# Fitting a minibinder to an arginine-rimmed patch on a STAS domain

A hydrophobic patch bordered by arginines poses a double problem: a binder must cover the nonpolar surface while accommodating positive charges that need water or a polar partner. The target here, a STAS domain-containing protein from Streptomyces, presented such a site on a largely helical surface.

Target sequence: MPDPPSAHDPHEHHGFRGVGSRILHPFHRHTAEVVPHPGHVVVRLSGEITSENADQIGEGLREVLLTRPPILEIDLAWVTYLSCDGCRAVFIALLAARPHGTRVIVTHADSRTRPTLTQLGLTRVLDIYEETGPYHS

Starting minibinder, 90 residues: SFIEKIEDKFMDMMDSKNGKKGRRELAEALQEVEEEVDEEDEEEKRNLRNVLRFLLVFYMEKNGISSDIKKKASNMSLKELAKAFIKLLQ

The two are predicted to dock like this:
């Protein structure tokens, strides 16, 4: 976006590193958004995550992973419902992260979301935390 | 555990440029499930069944495979799911 970057952005790099900003806005609705965090990428999901949005969310996660962060945190604190089909978004991220060696973790997986992740075995193949993950500072 | 092994082999298969080797290794893991799953407790068997159903449907969608298996998968047993998956990998 050639949006004057909310006007407060200094143009530290030519183009405002538009590539970075563009990658950091891969989501249409605020069911998923990148959260500023030092040292790794955090994507917060919110609302209901189901078959109707899992592919869009997964695609956005894949785009975030193009920057090859050492860690991708998927924050579920604002998720009100997670269906089995919705877990496709997390699985797409796992597949996208493997070629880059990116570690995927899931945080704030509480009683609304953890049972579904467990049912699909995701607790065995990625790090899942009921609260803040180990990289929170 | 069978769940971790199956998911790891599935992900290896999806990453592999040598798709034939990845399919063979996953098929071998699924055959172990067919032969040994009765030794697992009921919760593990239930979870493994859910994992197999999820991965089978995911695989079919990613590969454009049209089959009545998607419709039937919710009612298939763990061993039926494993057999169906092995057949698709061949």
């Amino acid at each position: 976006m050639p949006d004057p970057p909310s006007a407060h952005d200094p143009h530290e790099h030519h183009g405002f590193r538009g590539v970075g900003s563009r990658i950091l806005h891969p989501f249409h609705r605020h069911t998923a958004e990148v959260v500023p965090h030092p040292g790794h990428v955090v994507v917060r999901l919110s609302g209901e995550i189901t078959s109707e949005n899992a592919d869009q969310i997964g695609e956005g996660l894949r785009e975030v992973l193009l920057t090859r962060p050492p860690i991708l945190e998927i924050d579920l604190a604002w998720v009100t419902y997670l269906s089995c089909d919705g877990c496709r978004a997390v699985f797409i991220a796992l597949l996208a992260a493997r070629p880059h060696g990116t570690r995927v973790i899931v945080t704030h997986a509480d009683s609304r979301t953890r049972p579904t992740l467990t049912q699909l075995g995701l607790t065995r193949v990625l790090d899942i935390y009921e609260e803040t993950g180990p990289y929170h500072s | 555990s069978f769940i971790e092994k199956i998911e790891d082999k599935f992900m290896d298969m999806m990453d592999s440029k040598n798709g034939k080797k990845g399919r063979r290794e996953l098929a071998e893991a699924l055959q172990e499930v067919e032969e040994e799953v009765d030794e697992e407790d009921e919760e593990e068997k239930r979870n493994l069944r859910n994992v197999l159903r999820f991965l089978l449907v995911f695989y079919m969608e990613k590969n454009g495979i049209s089959s009545d298996i998607k419709k039937k998968a919710s009612n298939m047993s763990l061993k039926e799911l494993a057999k169906a998956f092995i057949k698709l990998l061949q």

Target residues F91, I92, L95 and L120 formed the nonpolar center, with R88, R98 and R124 around it. The binder faced them with helices 1 and 3. All structures and effects were computed rather than measured, with each outcome resting on a model's assessment of the predicted interface. Each variant was made from, and compared with, the parent sequence, meaning the best design up to that point.

## Variant 1: E7A/M11V/D15E

On binder helix 1, E7 lay against target G121 and V125, M11 touched target F91, L95 and R98, and D15 formed a salt bridge with that arginine.

The variant ranked far lower and could not be placed reliably on the target. Shortening two packing side chains may have left gaps, although no single substitution could be blamed.

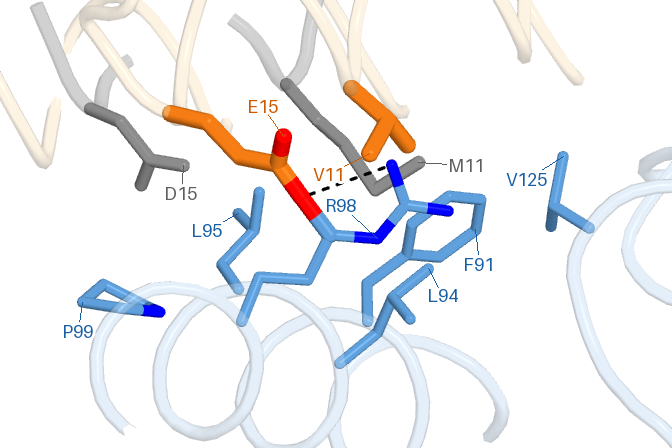
M11V and D15E near target F91, L95 and R98, with old side chains in gray, new ones in orange and target residues in blue. Throughout, dashed lines are the polar contacts of just the one model drawn; only those that persist from model to model count as bonds in the text.

## Variant 2: R53Y/F54L

On binder helix 3, R53 had no consistent partner, whereas F54 nestled among target C87, R88, F91 and L120.

The predicted effect was strongly negative, and the binding geometry became uncertain. Leucine is hydrophobic but lacks phenylalanine's broad, flat ring, so it plausibly covered too little of the central patch.

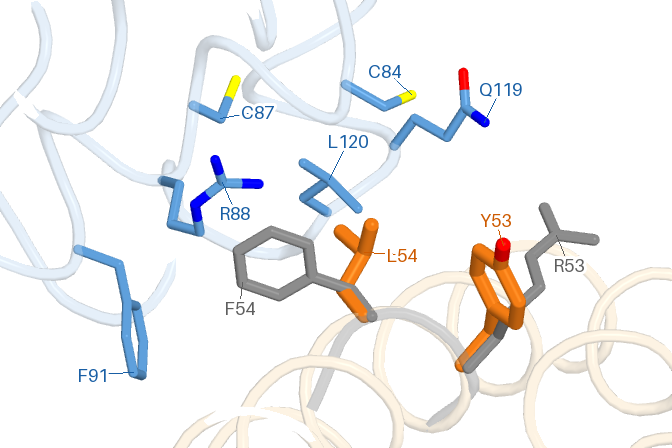
F54L and R53Y laid onto the parent's pose, with target C87, R88, F91 and L120.

## Variant 3: M11E/D15T

Binder M11 reached across target F91, L95 and R98, while binder D15 paired with the charge of R98.

Predicted binding was greatly reduced, with no dependable arrangement of the two chains. Burying a carboxylate on nonpolar surface is costly, which may have counted against M11E, and D15T also removed a complementary charge.

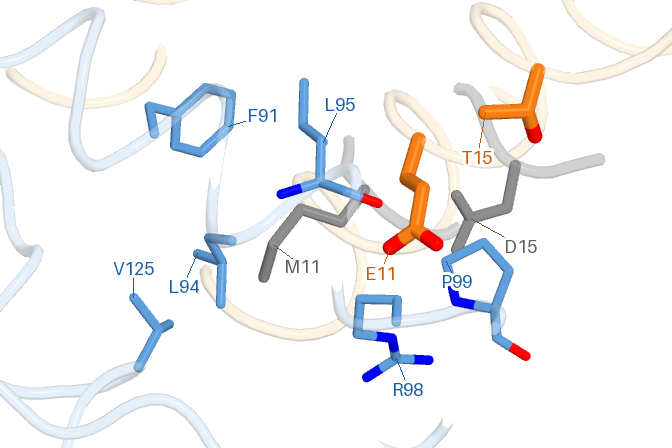
M11E and D15T beside target F91, L95, R98 and P99.

## Variant 4: D12S/E44K

Both original binder residues made salt bridges: D12 on helix 1 with target R98, and E44 on helix 3 with target R124.

This pair was expected to hurt badly, and no trustworthy complex emerged. One acid had become neutral and the other positive, probably spoiling the electrostatic match on two sides of the site.

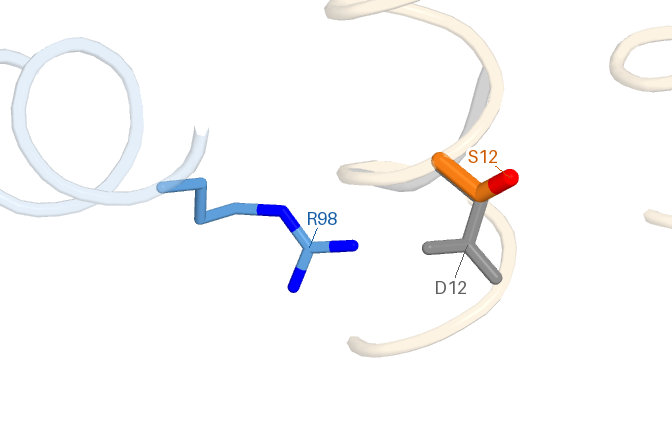
D12S superimposed on the parent's pose, next to target R98.

## Variant 5: E44D/L55V

These substitutions shortened two residues of binder helix 3: E44, the partner of target R124, and L55, which rested on target F91.

The variant was predicted to bind far worse, and its position was unresolved. Charge and hydrophobic character were preserved, suggesting that reach mattered. Aspartate and valine also favor helices less than the residues they replaced.

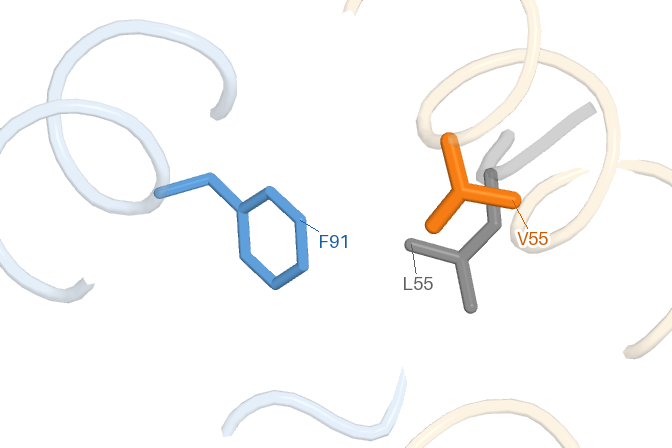
L55V with target F91.

## Variant 6: I3E/L55V/F58Y

Binder I3, early in helix 1, leaned on target R124. On helix 3, L55 met target F91, and F58 spanned target R88, F91, I92 and L95.

The combination ranked much lower, without a reliable docking geometry. Tyrosine's hydroxyl may have suited the nonpolar surroundings poorly. L55V had now appeared in two losses, but never alone.

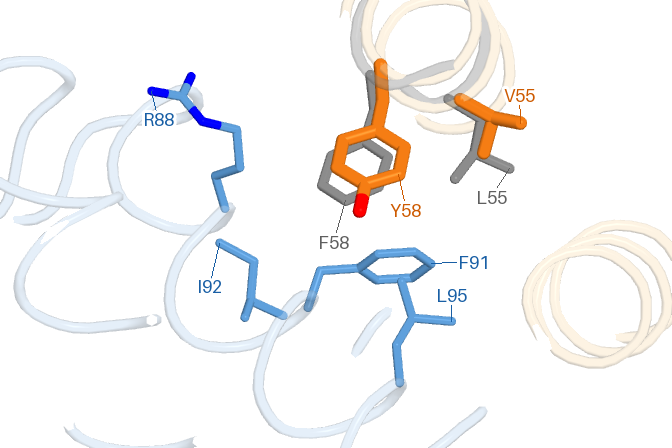
F58Y and L55V laid onto the parent's pose, with target R88, F91, I92 and L95.

## Variant 7: E4V/K5E

Near the start of binder helix 1, E4 only grazed target R124, and K5 made no lasting contact.

The predicted effect was negative. V4 packed against target R124, but the binder shifted. Its I3, E7 and F10 gained contacts with target L120, F91 and L95, respectively, while its S1 lost a hydrogen bond to target R124 and its E7 left target G121 and V125. The rearrangement apparently cost more than it returned.

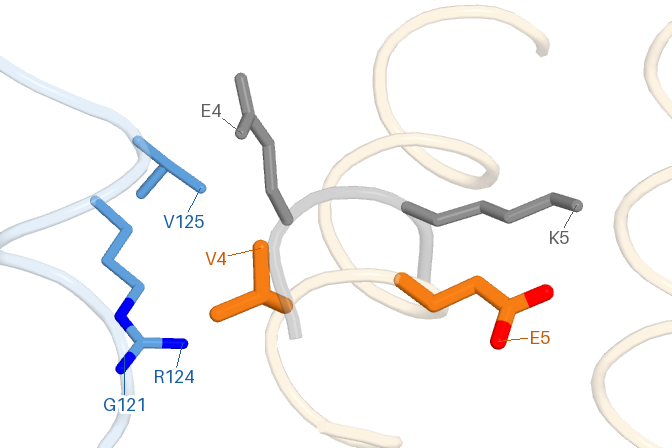
E4V and K5E near target G121, R124 and V125.

## Variant 8: V51A/E61Q

On binder helix 3, V51 sat against target L120, and E61 brushed target R88.

Predicted binding was sharply reduced. A51 scarcely reached target L120, Q61 formed a hydrogen bond with target D55, and binder S1 lost its bond to target R124. The new polar contact probably could not offset the loss of nonpolar packing.

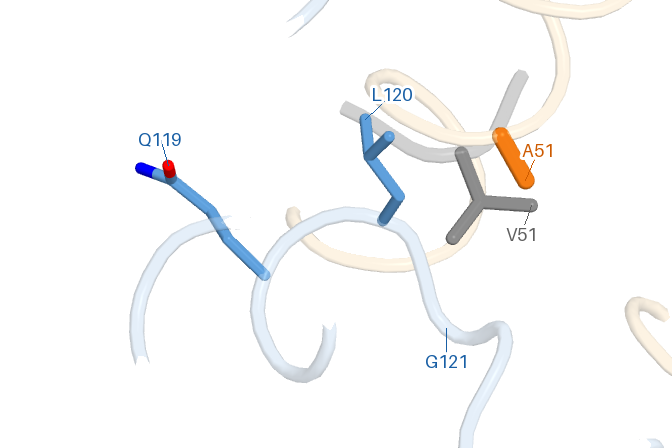
V51A facing target Q119, L120 and G121.

## Variant 9: I3S/M11Y

Two hydrophobic residues of binder helix 1 were replaced: I3, which touched target R124, and M11, which lay over target F91, L95 and R98.

The design ranked far below the parent sequence, and the model settled on no credible placement. A rigid ring may have fitted poorly where flexible methionine had lain, while serine offered little packing surface.

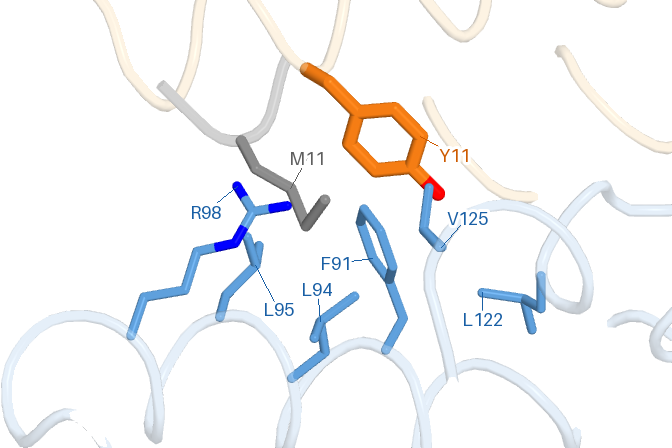
M11Y among target F91, L94, L95, R98 and V125.

## Variant 10: E7S/D15S

Serine replaced both binder E7, which contacted target G121 and V125, and binder D15, which was ion-paired with target R98.

The variant was predicted to bind worse. S7 hydrogen-bonded to the backbone of target L120, and S15 both touched and hydrogen-bonded to target R98. These bonds seemingly did not repay the lost bulk and charge. The starting design remained the parent sequence.

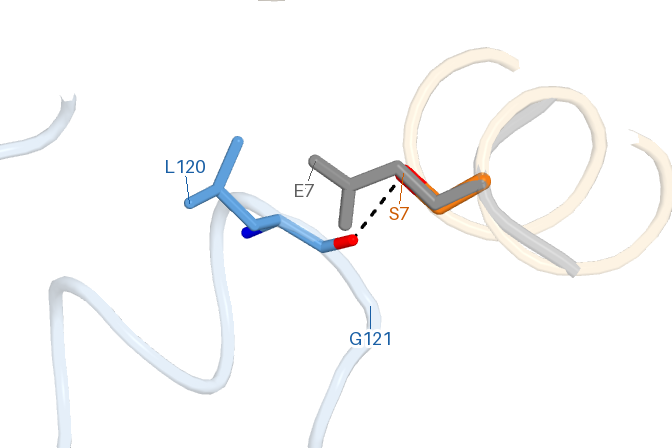
E7S near target L120 and G121, with the old binder laid onto the new pose.

## Variant 11: D8E/E61D

One binder acid was lengthened and another shortened. D8 on helix 1 made only marginal contact with target R98 and V125, as did E61 on helix 3 with target R88.

The predicted effect was strongly positive, and this variant became the parent sequence. E8 formed a salt bridge with target R98, whereas D61 still only skimmed target R88. The extra methylene at position 8 likely brought the charge within reach, although neither substitution was tested alone.

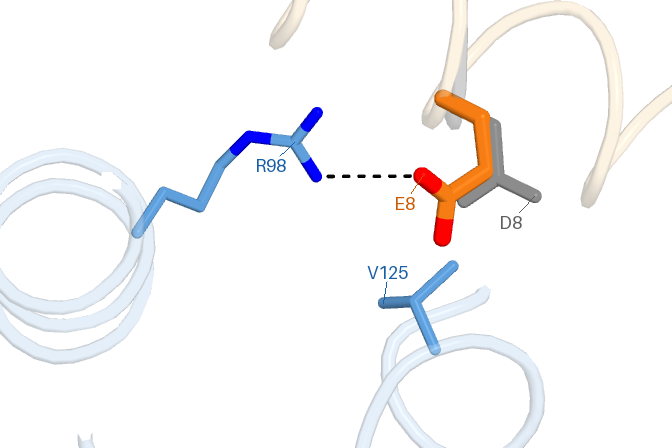
D8E beside target R98 and V125.

## Variant 12: S1Q/E4D/D15H

In the new parent sequence, S1 at the binder's N terminus hydrogen-bonded to target R124, and binder E4 grazed the same arginine. Binder D15 no longer had a steady partner.

This variant ranked far lower. H15 packed against target L95, R98 and P99 and bonded to the L95 backbone, and binder M11 gained target L94. However, Q1 and D4 hardly reached target R124, and binder E7 and M11 both lost target V125. Gains at one end of helix 1 may have come at the expense of the other.

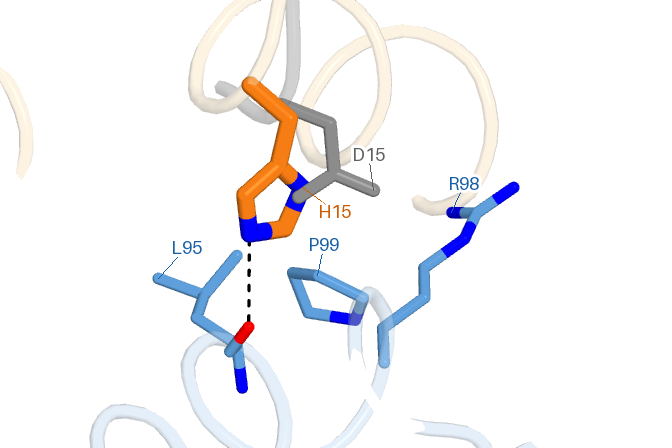
D15H with target L95, R98 and P99.

## Variant 13: E4Q/E8Q/F10I

Along binder helix 1, E4 lightly touched target R124, E8 bridged to target R98, and F10 rested against target F91.

The substitutions were expected to hurt substantially. The binder adopted a different pose, in which neither glutamine held a contact and I10 lay on target L95. Losing both a salt bridge and an aromatic contact plausibly undermined the earlier orientation.

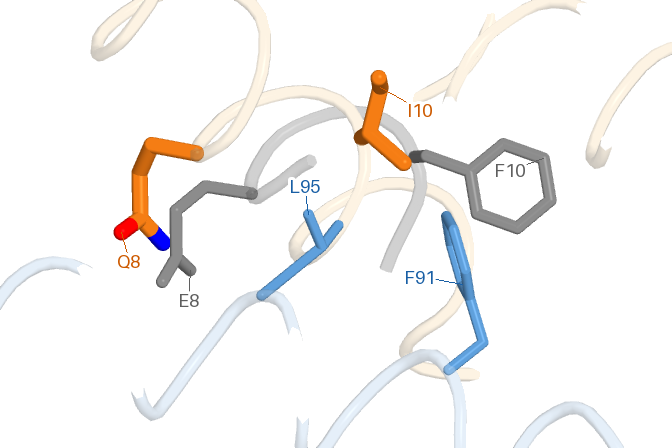
F10I and E8Q with target F91 and L95, the old binder overlaid on the new pose.

## Variant 14: D15V/V57N

Neither D15 on binder helix 1 nor V57 on helix 3 consistently touched the target in the parent sequence.

Predicted binding was improved, and both substitutions were carried forward. V15 packed against target R98 and P99, N57 just reached target R88, and binder N50 gained a hydrogen bond to target Q119. With binder E8 available to pair with target R98, a compact nonpolar group at position 15 may have been more useful than another acid.

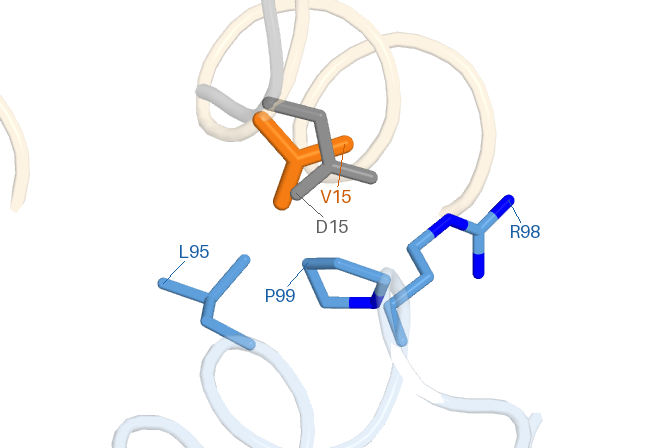
D15V near target L95, R98 and P99.

## Variant 15: L55D/D61E/K62P

On binder helix 3, L55 contacted target F91, D61 by now packed and formed a salt bridge with target R88, and K62 brushed target I92.

The variant was predicted to bind much worse. E61 kept the salt bridge, but binder D55 made little contact with target F91, and P62 had no regular partner. Binder E7 traded target G121 for F91. Likely causes were a charge beside the hydrophobic center and a proline, which lacks the backbone NH needed for helical hydrogen bonding.

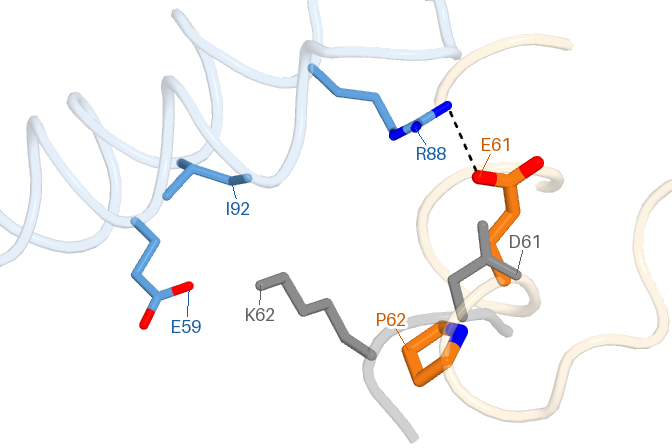
D61E and K62P with target E59, R88 and I92.

## Variant 16: E4V/E7Y/N47I

On binder helix 1, E4 skimmed target R124 and E7 lay against target G121. N47 on helix 3 made glancing contact with target T118 and Q119.

The variant ranked higher, and its substitutions were kept. Y7 packed against target F91, G121, L122 and V125 and hydrogen-bonded to the backbone of target L120. V4 rested on target R124, while I47 made only light contacts. Binder N50 now bonded to the backbone of target Q119, binder S1 lost its bond to target R124, and binder M11 lost target V125.

Tyrosine was the most plausible contributor, though it was not isolated. Serine had bonded to the same backbone in lower-ranked variant 10, suggesting that the ring's packing mattered. E4V had accompanied both a loss and a gain, leaving its own effect unclear.

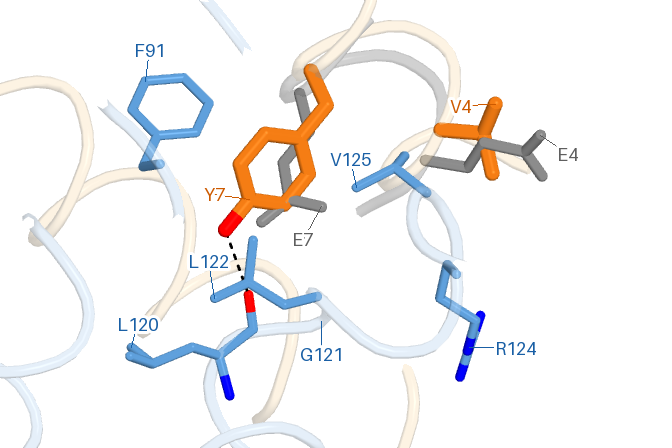
E7Y and E4V among target F91, L120, G121, L122, R124 and V125.

## The resulting design: E4V/E7Y/D8E/D15V/N47I/V57N/E61D

Variant 16 was the best design overall. It ranked far higher than the start, and its interface was predicted with confidence.

Final sequence: SFIVKIYEKFMDMMVSKNGKKGRRELAEALQEVEEEVDEEDEEEKRILRNVLRFLLNFYMDKNGISSDIKKKASNMSLKELAKAFIKLLQ

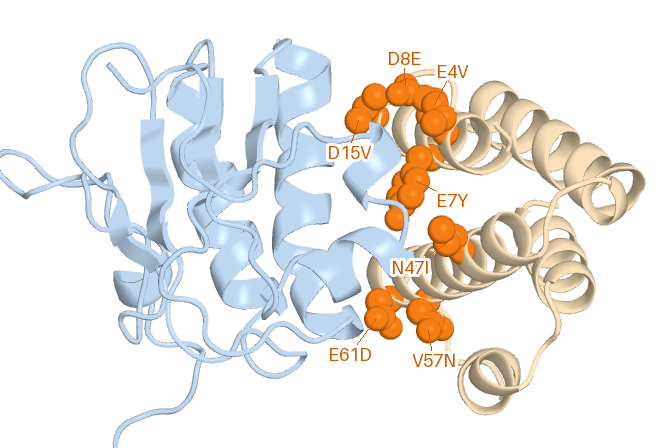
The whole final complex, with the target in pale blue, the binder in pale orange and side chains that differ from the start as orange spheres.

## What this target wanted from a binder

The predictions favored broad hydrophobic coverage around target F91 and L95, supplied by binder F10, M11 and M14 on helix 1 and F54, L55 and F58 on helix 3. The best design extended that surface with a hydrogen-bonding aromatic at position 7 and a small nonpolar residue at position 15.

At the rim, they favored acids with enough reach: binder E8 and D12 for target R98, and binder E44 for target R124. Arginine also offered packing surface, used by binder I3, V4 and V15. Binder K62 ended up near target R62, a possible source of repulsion.

Because substitutions always came in groups, these preferences remained inferences. On balance, the predictions favored keeping the central hydrophobic residues at full size and uncharged, and avoiding the loss of salt-bridging acids, proline in helix 3, and new hydrogen bonds bought at the cost of packing.